A protein surface that mixes charged side chains, hydrophobic patches and exposed backbone poses an awkward chemical problem. Covering the hydrophobic parts is favorable, but any polar group covered along with them loses its water and needs a new partner. The site here, on a bacterial B12-binding domain-containing protein, was such a surface, and the binder was a nanobody of 116 residues.

Target sequence: MSQERIKVLLAKKKIDVHGRGTKLIARELRDAGMEVVYFRFGVVEEIAEAALQEDVDVVAVSIMTSGQMQVARELIPALKERGMTDVLVIMGGIIPEVDFEPLRELGVHRCFPPGLPGGVVADYIRENVGTATLA

Starting nanobody: QVQLVESGGGLVQPGGRLRLSCAASGFTFSDYVMQWYRQSPGTERELVAAISSDGVETDYGDSVKGRFTISRDNAKTTVYLEMNSLKPEDTATYYCSAVDEYVQYWGRGTQVTVSS

This is the structural model for those sequences.
């Protein structure tokens, strides 16, 4: 039985020039045994292209400034257009709580606020990556 | 040793104004979104205002929009809240917060009381 690493595309806007928080998230996921591709995007279609090219299991978008709703509106269809319907899509960072349910309705599987205990995001990924679908 | 120290709170009459400051140390200030929260007894802490790390984007709670202004000075590692047209319902402990995608730090708070 082979052990395959979970592969995560961790995406952040190019305009969010300070990447400390997202790099710490990447380190935490790598320490949990995941392969993490850190990707900075200008337009949302680039996330979907990178996800396909890297054949990722998870697309994680790290939000520091606003734009979470527009990213979700563009990302979910772009992934579907590329046939990536089995990928887990999560968002993390500075996201208003009022947007959590609307984001879920758009197809984001879960949102994570900052300051969570270590391992929470990695545990969620392990538990959900095998059954995730974009409806 | 992250420190966030609020100042400028106090007692003010309705319609008055106050300016809160929050001095930050122990971290790279320009890497963080800065926020002001407030909490009244018996309520949950609520977001009052937020400002992006470079100062370009701001956001406000509906109840304070148009009356409060958040700003930051990255050279002085300080975030400010200008509070105008103060109302009794603005009475609360005001907290400074520094946050990124991974961590959130909190100050000790400063009391603002709006009473005639």
């Amino acid at each position: 039985m082979s052990q395959e690493r979970i592969k995560v595309l961790l995406a952040k806007k190019k305009i969010d020039v300070h990447g400390r928080g997202t790099k710490l998230i990447a380190r935490e996921l790598r320490d949990a045994g995941m392969e993490v591709v850190y990707f900075r995007f200008g337009v949302v279609e680039e996330i979907a292209e990178a996800a396909l090219q890297e054949d990722v299991d998870v697309v994680a978008v790290s939000i520091m400034t606003s734009g979470q709703m527009q990213v979700a509106r563009e990302l979910i269809p772009a992934l579907k257009e590329r046939g990536m319907t089995d990928v887990l899509v999560i968002m993390g960072g500075i996201i208003p709580e009022v947007d959590f349910e609307p984001l879920r309705e758009l197809g984001v599987h879960r949102c994570f606020p900052p300051g969570l205990p270590g391992g929470v995001v990695a545990d969620y990924i392990r538990e959900n990556v095998g059954t995730a679908t974009l409806a | 040793q992250v420190q966030l120290v609020e100042s400028g709170g106090g007692l003010v009459q309705p319609g008055g104004r106050l300016r809160l400051s929050c001095a930050a140390s122990g971290f790279t200030f320009s890497d963080y979104v800065m926020q002001w929260y407030r909490q009244s007894p018996g309520t949950e802490r609520e977001l009052v205002a937020a400002i992006s790390s470079d100062g370009v984007e701001t956001d406000y709670g509906d109840s304070v929009k148009g009356r409060f202004t958040i700003s930051r000075d990255n050279a002085k590692t300080t975030v400010y809240l200008e509070m105008n047209s103060l109302k009794p319902e603005d009475t609360a402990t005001y907290y400074c917060s520094a946050v990124d995608e991974y961590v959130q730090y909190w100050g000790r708070g400063t009391q603002v009381t709006v009473s005639s």

The structures and all effects on binding came from computational prediction, not measurement. Residues are numbered sequentially along each chain, without an antibody numbering scheme.

In the starting model, the nanobody's CDR1 loop hydrogen-bonded to target H18 through S30 and D31, and to target R20 through Y32, while V33 lay against target M64 and I94. In CDR3, V99 rested on target I94 and P114, and D100 and E101 formed salt bridges with target R20 and K12, respectively. Their neighbor Y102 lay along a target helix. This sequence was the first working design, and every edit below was made on the nanobody.

Y32->L + E57->Y gave a poorer predicted binder. The model could not place it with confidence, so there were no reliable new contacts to read. Leucine in CDR1 could not have kept the tyrosine's hydrogen bond to target R20, while E57 in CDR2 had only grazed target T65 and S66. The loss could not be assigned to either edit from this pair alone.

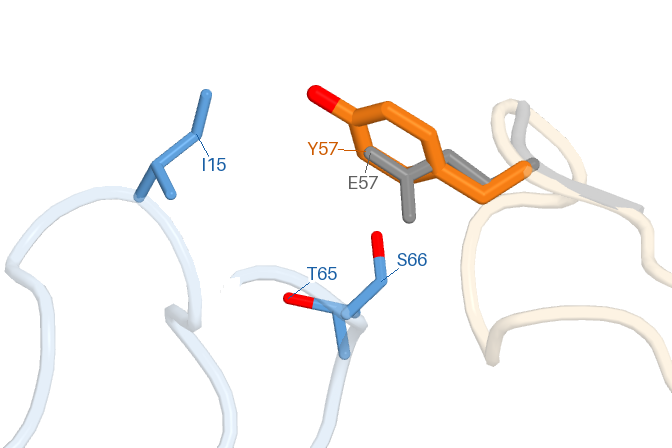
E57->Y, laid onto the earlier pose near target I15, T65 and S66, with the old side chain gray, the new one orange and target residues blue. Here and below, any dashes link polar atoms that lie close in one sampled model; some don't hold up in repeat predictions, and the text doesn't count them.

With V33->P + S52->T, predicted affinity was far lower, and the pose was uncertain. Proline removes a backbone NH and restricts the chain, which may have disturbed CDR1 where it met target M64 and I94. S52 in CDR2 had made no consistent contact.

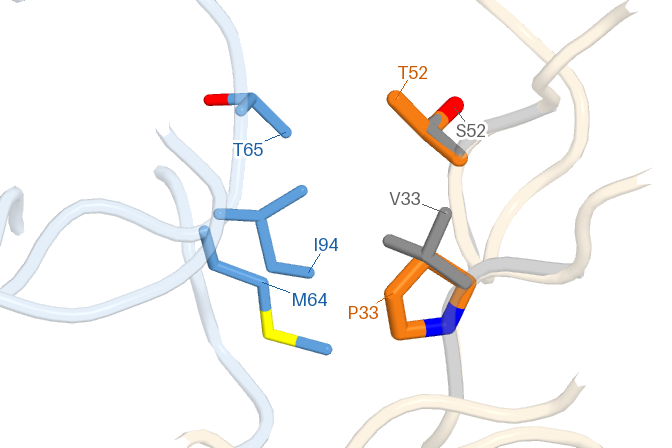
V33->P + S52->T, laid onto the earlier pose beside target M64, T65 and I94.

E101->V + Y102->I ranked far worse. E101 had paired with target K12 and hydrogen-bonded to T22, and Y102 had covered target G21, L24 and I25 while bonding backbone to backbone with G115. The branched replacements offered neither a charge nor a broad ring, and no dependable pose emerged.

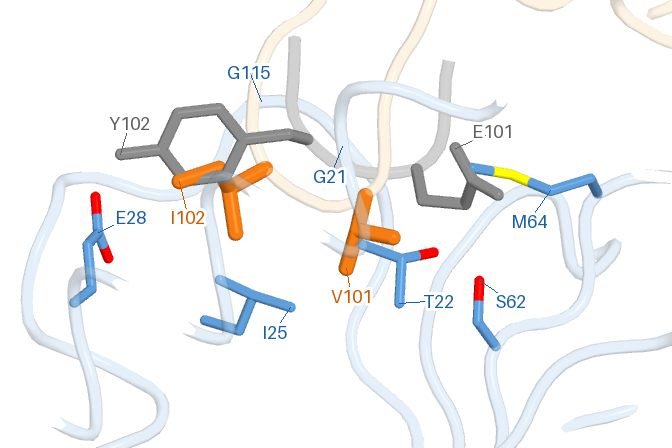
E101->V + Y102->I among target G21, T22, I25, E28, S62, M64 and G115.

S52->T + E101->Y was expected to reduce affinity sharply. Its binding mode was unresolved, but tyrosine, despite its hydroxyl, could not replace the salt bridge to target K12. Threonine at 52 had now appeared in two poor designs and remained a suspect too.

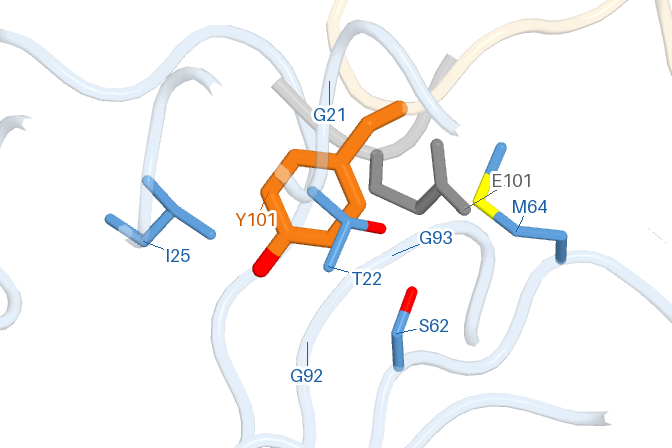
E101->Y with target G21, T22, I25, S62, M64, G92 and G93.

V33->D + D100->Q was predicted to be strongly deleterious. The model settled on no pose, and either edit could plausibly have been responsible. One put a charge where valine had met hydrophobic target M64 and I94, and the other removed the charge that had paired with target R20.

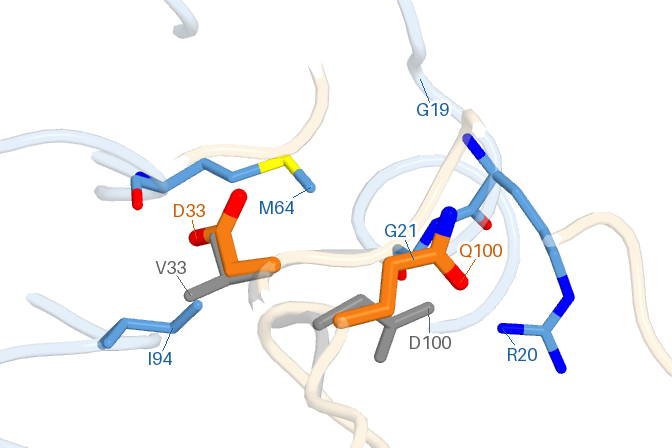
V33->D + D100->Q, laid onto the earlier pose near target G19, R20, G21, M64 and I94.

Y102->L + Y105->K made a much poorer predicted binder, again without a trustworthy placement. Leucine may have covered the target helix at G21, L24 and I25 less well than the flat ring had. Y105 had only brushed target R20, but a lysine there could have added repulsion.

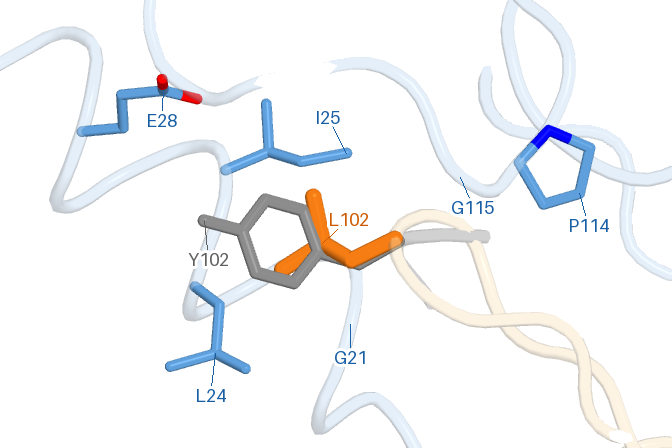
Y102->L beside target G21, L24, I25, E28, P114 and G115.

S52->G + E57->Y + V99->A was expected to enhance affinity. Y57 lay against target T65 and S66, which the glutamate had hardly reached, and G52 lightly touched T65. The smaller A99 kept target I94 but let go of P114, which nanobody Q104 picked up, and nanobody S53 gained a hydrogen bond to target H18.

Trimming two side chains may have let the loops settle while the ring added contact area, though no edit was isolated. E57->Y had also been in the first design, so it was evidently tolerable in the right company. All three edits were carried into the working design.

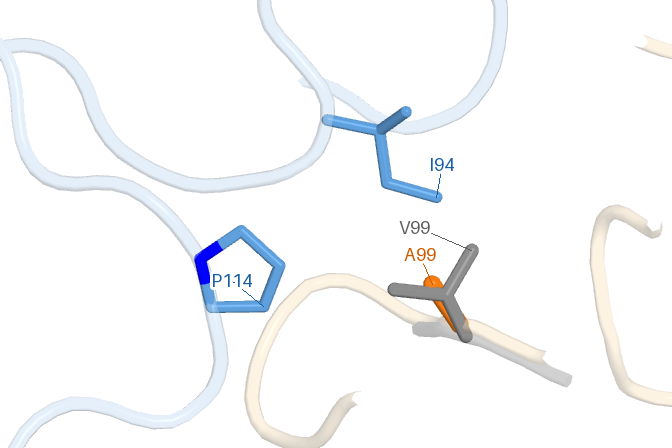
V99->A next to target I94 and P114.

For E101->V + Y102->A + V103->S, predicted affinity was much lower. V101 still sat against target M64 and G93, but the salt bridge to K12 and the hydrogen bond to T22 were gone. A102 kept the backbone bond to target G115 yet no longer reached I25, and S103 was as peripheral as the valine before it. Occupying the same places was apparently not enough without the charge and the ring.

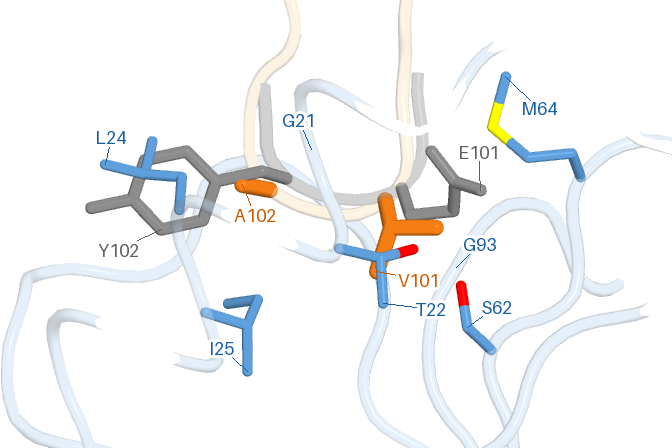
E101->V + Y102->A with target G21, T22, L24, I25, S62, M64 and G93.

E101->I + V103->R also ranked far worse, and its pose was unreliable. A larger hydrophobic residue still offered target K12 no partner. The arginine introduced a long cation where valine had just skimmed target P114 and G115.

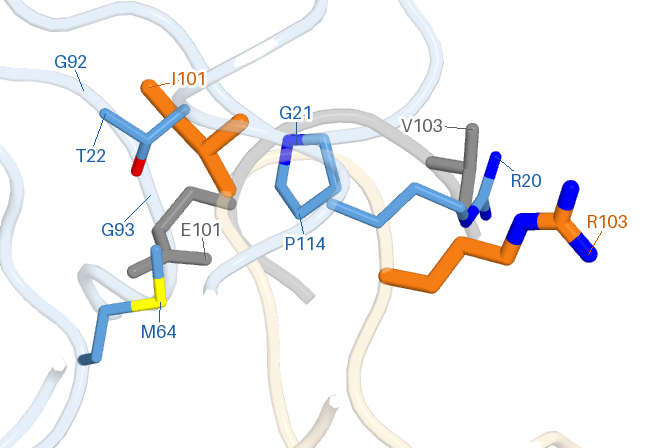
E101->I + V103->R near target R20, G21, T22, M64, G92, G93 and P114.

S30->G + V33->L produced a far better predicted binder. G30 gave up the serine's backbone hydrogen bond to target H18, and L33 rested on target M64, no longer on I94. Nanobody A99 also slipped away from I94. In exchange, nanobody Y32 packed against target R20, S53 bonded to H18 through backbone, and D100 gained a hydrogen bond to the backbone of target G21.

This suggested a small reseating of the interface, perhaps helped by glycine's flexibility and leucine's longer reach, although their shares could not be separated. Both edits joined the working design. In it, E101 was closely surrounded, pairing with target K12 and hydrogen-bonding to S62 and the T22 backbone, despite the like charge of target D16 nearby.

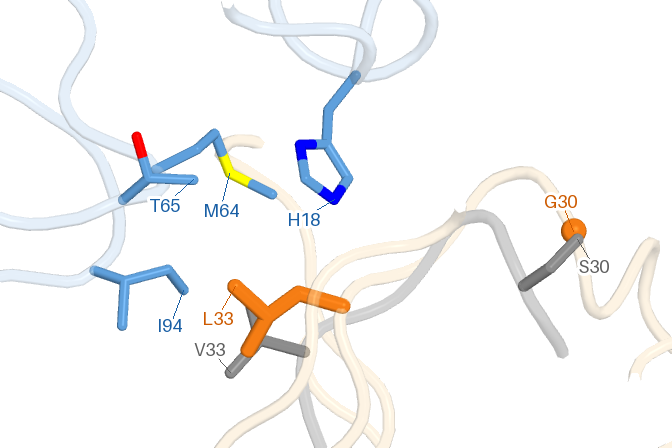
V33->L + S30->G with target H18, M64, T65 and I94.

L33->D + Q104->R was predicted to be highly deleterious, and the complex could not be modelled with confidence. For a second time, aspartate at 33 had replaced a hydrophobic partner for target M64, where a charge would probably be costly to bury. The arginine may also have upset the contact between Q104 and target P114.

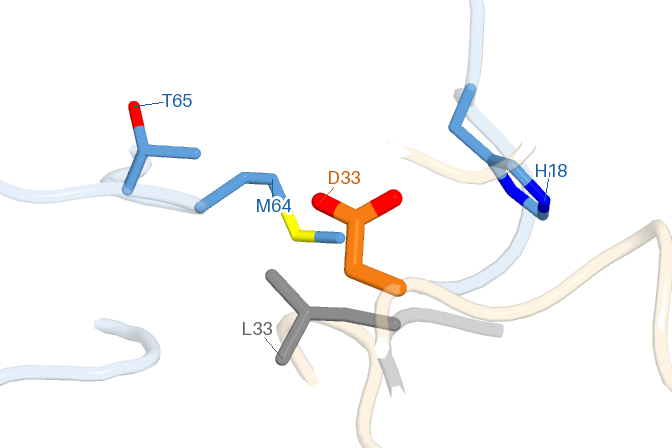
L33->D beside target H18, M64 and T65.

Predicted affinity fell a long way with Q35->E + A99->I + E101->V, which had no clear pose. Q35 and A99 had both been at the fringe of target I94, so the edits added charge and bulk near a hydrophobic residue. The repeated loss of E101's polar bonds was a likelier explanation, though not a proven one.

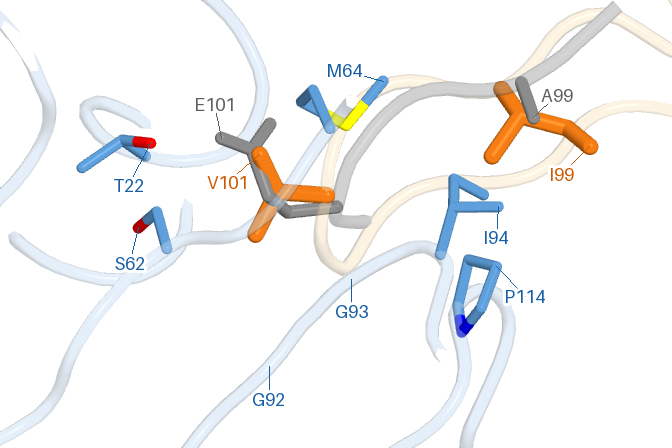
E101->V + A99->I among target T22, S62, M64, G92, G93, I94 and P114.

D54->L + D100->M + E101->Y ranked far below the working design. Leucine might have suited target V17, against which D54 had rested, but the uncertain pose left that unanswered. The other two edits removed the acidic partners of both target R20 and K12.

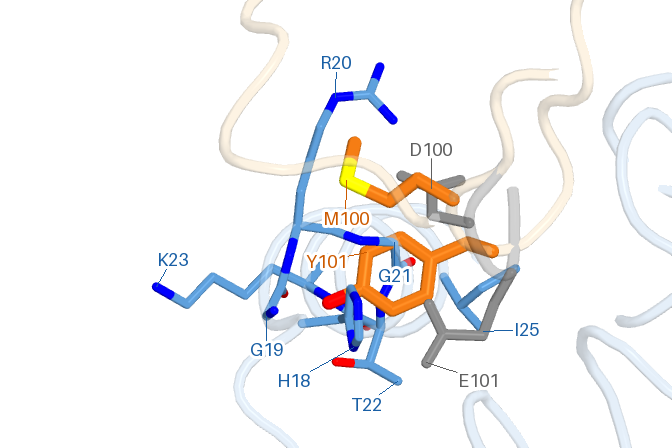
E101->Y + D100->M, laid onto the earlier pose near target H18, G19, R20, G21, T22, K23 and I25.

Y102->F + V103->W + Q104->F was expected to reduce affinity greatly. Phenylalanine kept a ring at 102, but the next two residues, which had sat by target P114, became much bulkier. Crowding was a reasonable guess. With no reliable pose and three edits at once, the design said little about whether the Y102 hydroxyl mattered.

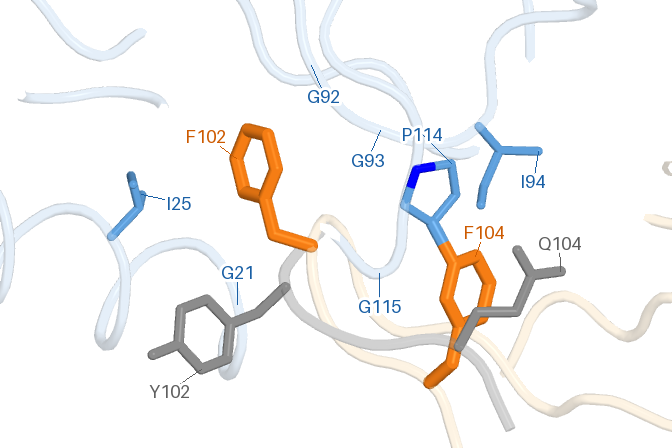
Y102->F + Q104->F with target G21, I25, G92, G93, I94, P114 and G115.

Y32->E + G52->N was a much poorer predicted binder. Glutamate might seem a natural partner for target R20, yet E32 made only glancing contact, losing the tyrosine's packing and hydrogen bond. Nanobody D100 also lost its bonds to R20 and G21. N52 pressed against target H18, and L33 shifted from target M64 to I94. The tyrosine may have held R20 in position for D100, or the added bulk at 52 may have displaced the loops.

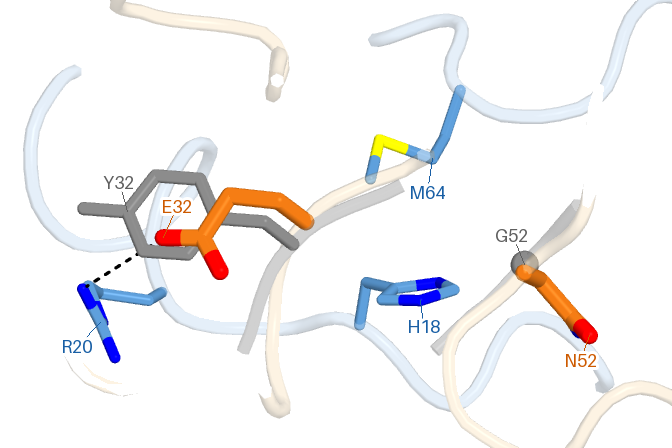
Y32->E + G52->N beside target H18, R20 and M64.

With S53->G + A99->G + E101->Y, predicted affinity was far lower. Both glycines preserved the earlier contacts, G53 bonding through backbone to target H18 and G99 brushing M64 and I94. Y101 packed extensively and hydrogen-bonded to target D16, but lost the salt bridge to K12 and the hydrogen bonds to T22 and S62. Although the glycines could have loosened the loops, the contacts pointed to a site that favored a carboxylate over more packing.

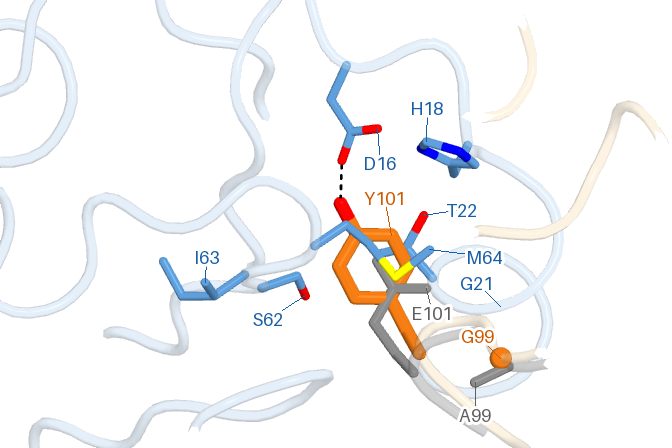
E101->Y + A99->G among target D16, H18, G21, T22, S62, I63 and M64.

S53->N + Y57->W ranked worse. N53 kept the backbone bond to target H18 and added packing, while W57 stayed on target T65 and S66 and gained a hydrogen bond to the T65 backbone. These local gains did not explain the outcome. A possible clue lay in CDR3, where E101 lost its hydrogen bond to the backbone of target T22.

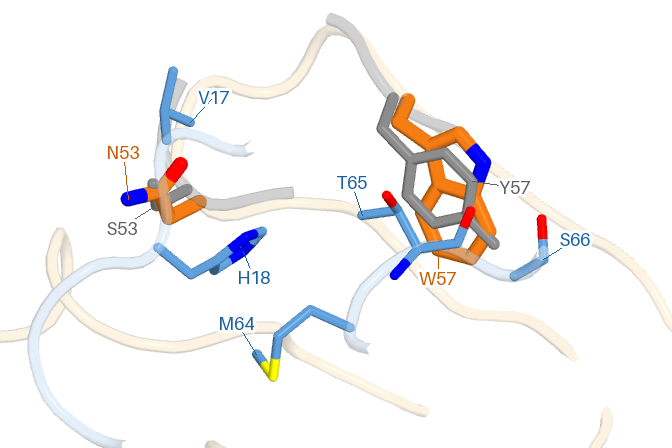
Y57->W + S53->N with target V17, H18, M64, T65 and S66.

The best design overall was therefore the one carrying S30->G + V33->L + S52->G + E57->Y + V99->A. It ranked far better than the starting nanobody, and its interface was predicted with confidence.

Final nanobody: QVQLVESGGGLVQPGGRLRLSCAASGFTFGDYLMQWYRQSPGTERELVAAIGSDGVYTDYGDSVKGRFTISRDNAKTTVYLEMNSLKPEDTATYYCSAADEYVQYWGRGTQVTVSS

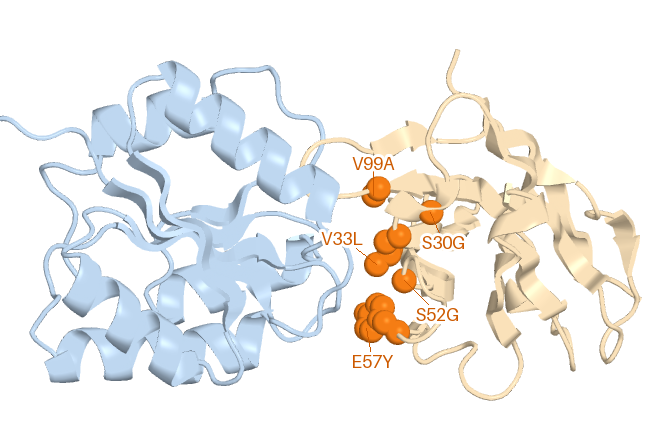
The whole final complex, with the target pale blue, the nanobody pale orange and the side chains that differ from the start as orange spheres.

For this target, the predictions favored a CDR3 built around two acids and an aromatic ring. Nanobody E101 supplied a carboxylate for target K12, T22 and S62, D100 paired with target R20, and Y102 covered the helix at G21, L24 and I25 while its backbone bonded to G115. Every design that altered one of these ranked far worse, though always with other edits present. Around that core, the favored residues were tyrosine at 32 against target R20, hydrophobic leucine at 33 against M64 and tyrosine at 57 over T65 and S66. Small residues were favored at 30, 52 and 99, along with a backbone bond from 53 to target H18.

The predictions argued against trading either acid for a neutral side chain, putting aspartate or proline at 33, replacing the ring at 32 or 102 with a nonaromatic residue, and adding bulk at 52 or bulk and positive charge at 103 to 105. Extra contacts at the edges appeared worthwhile only when the central polar bonds stayed intact.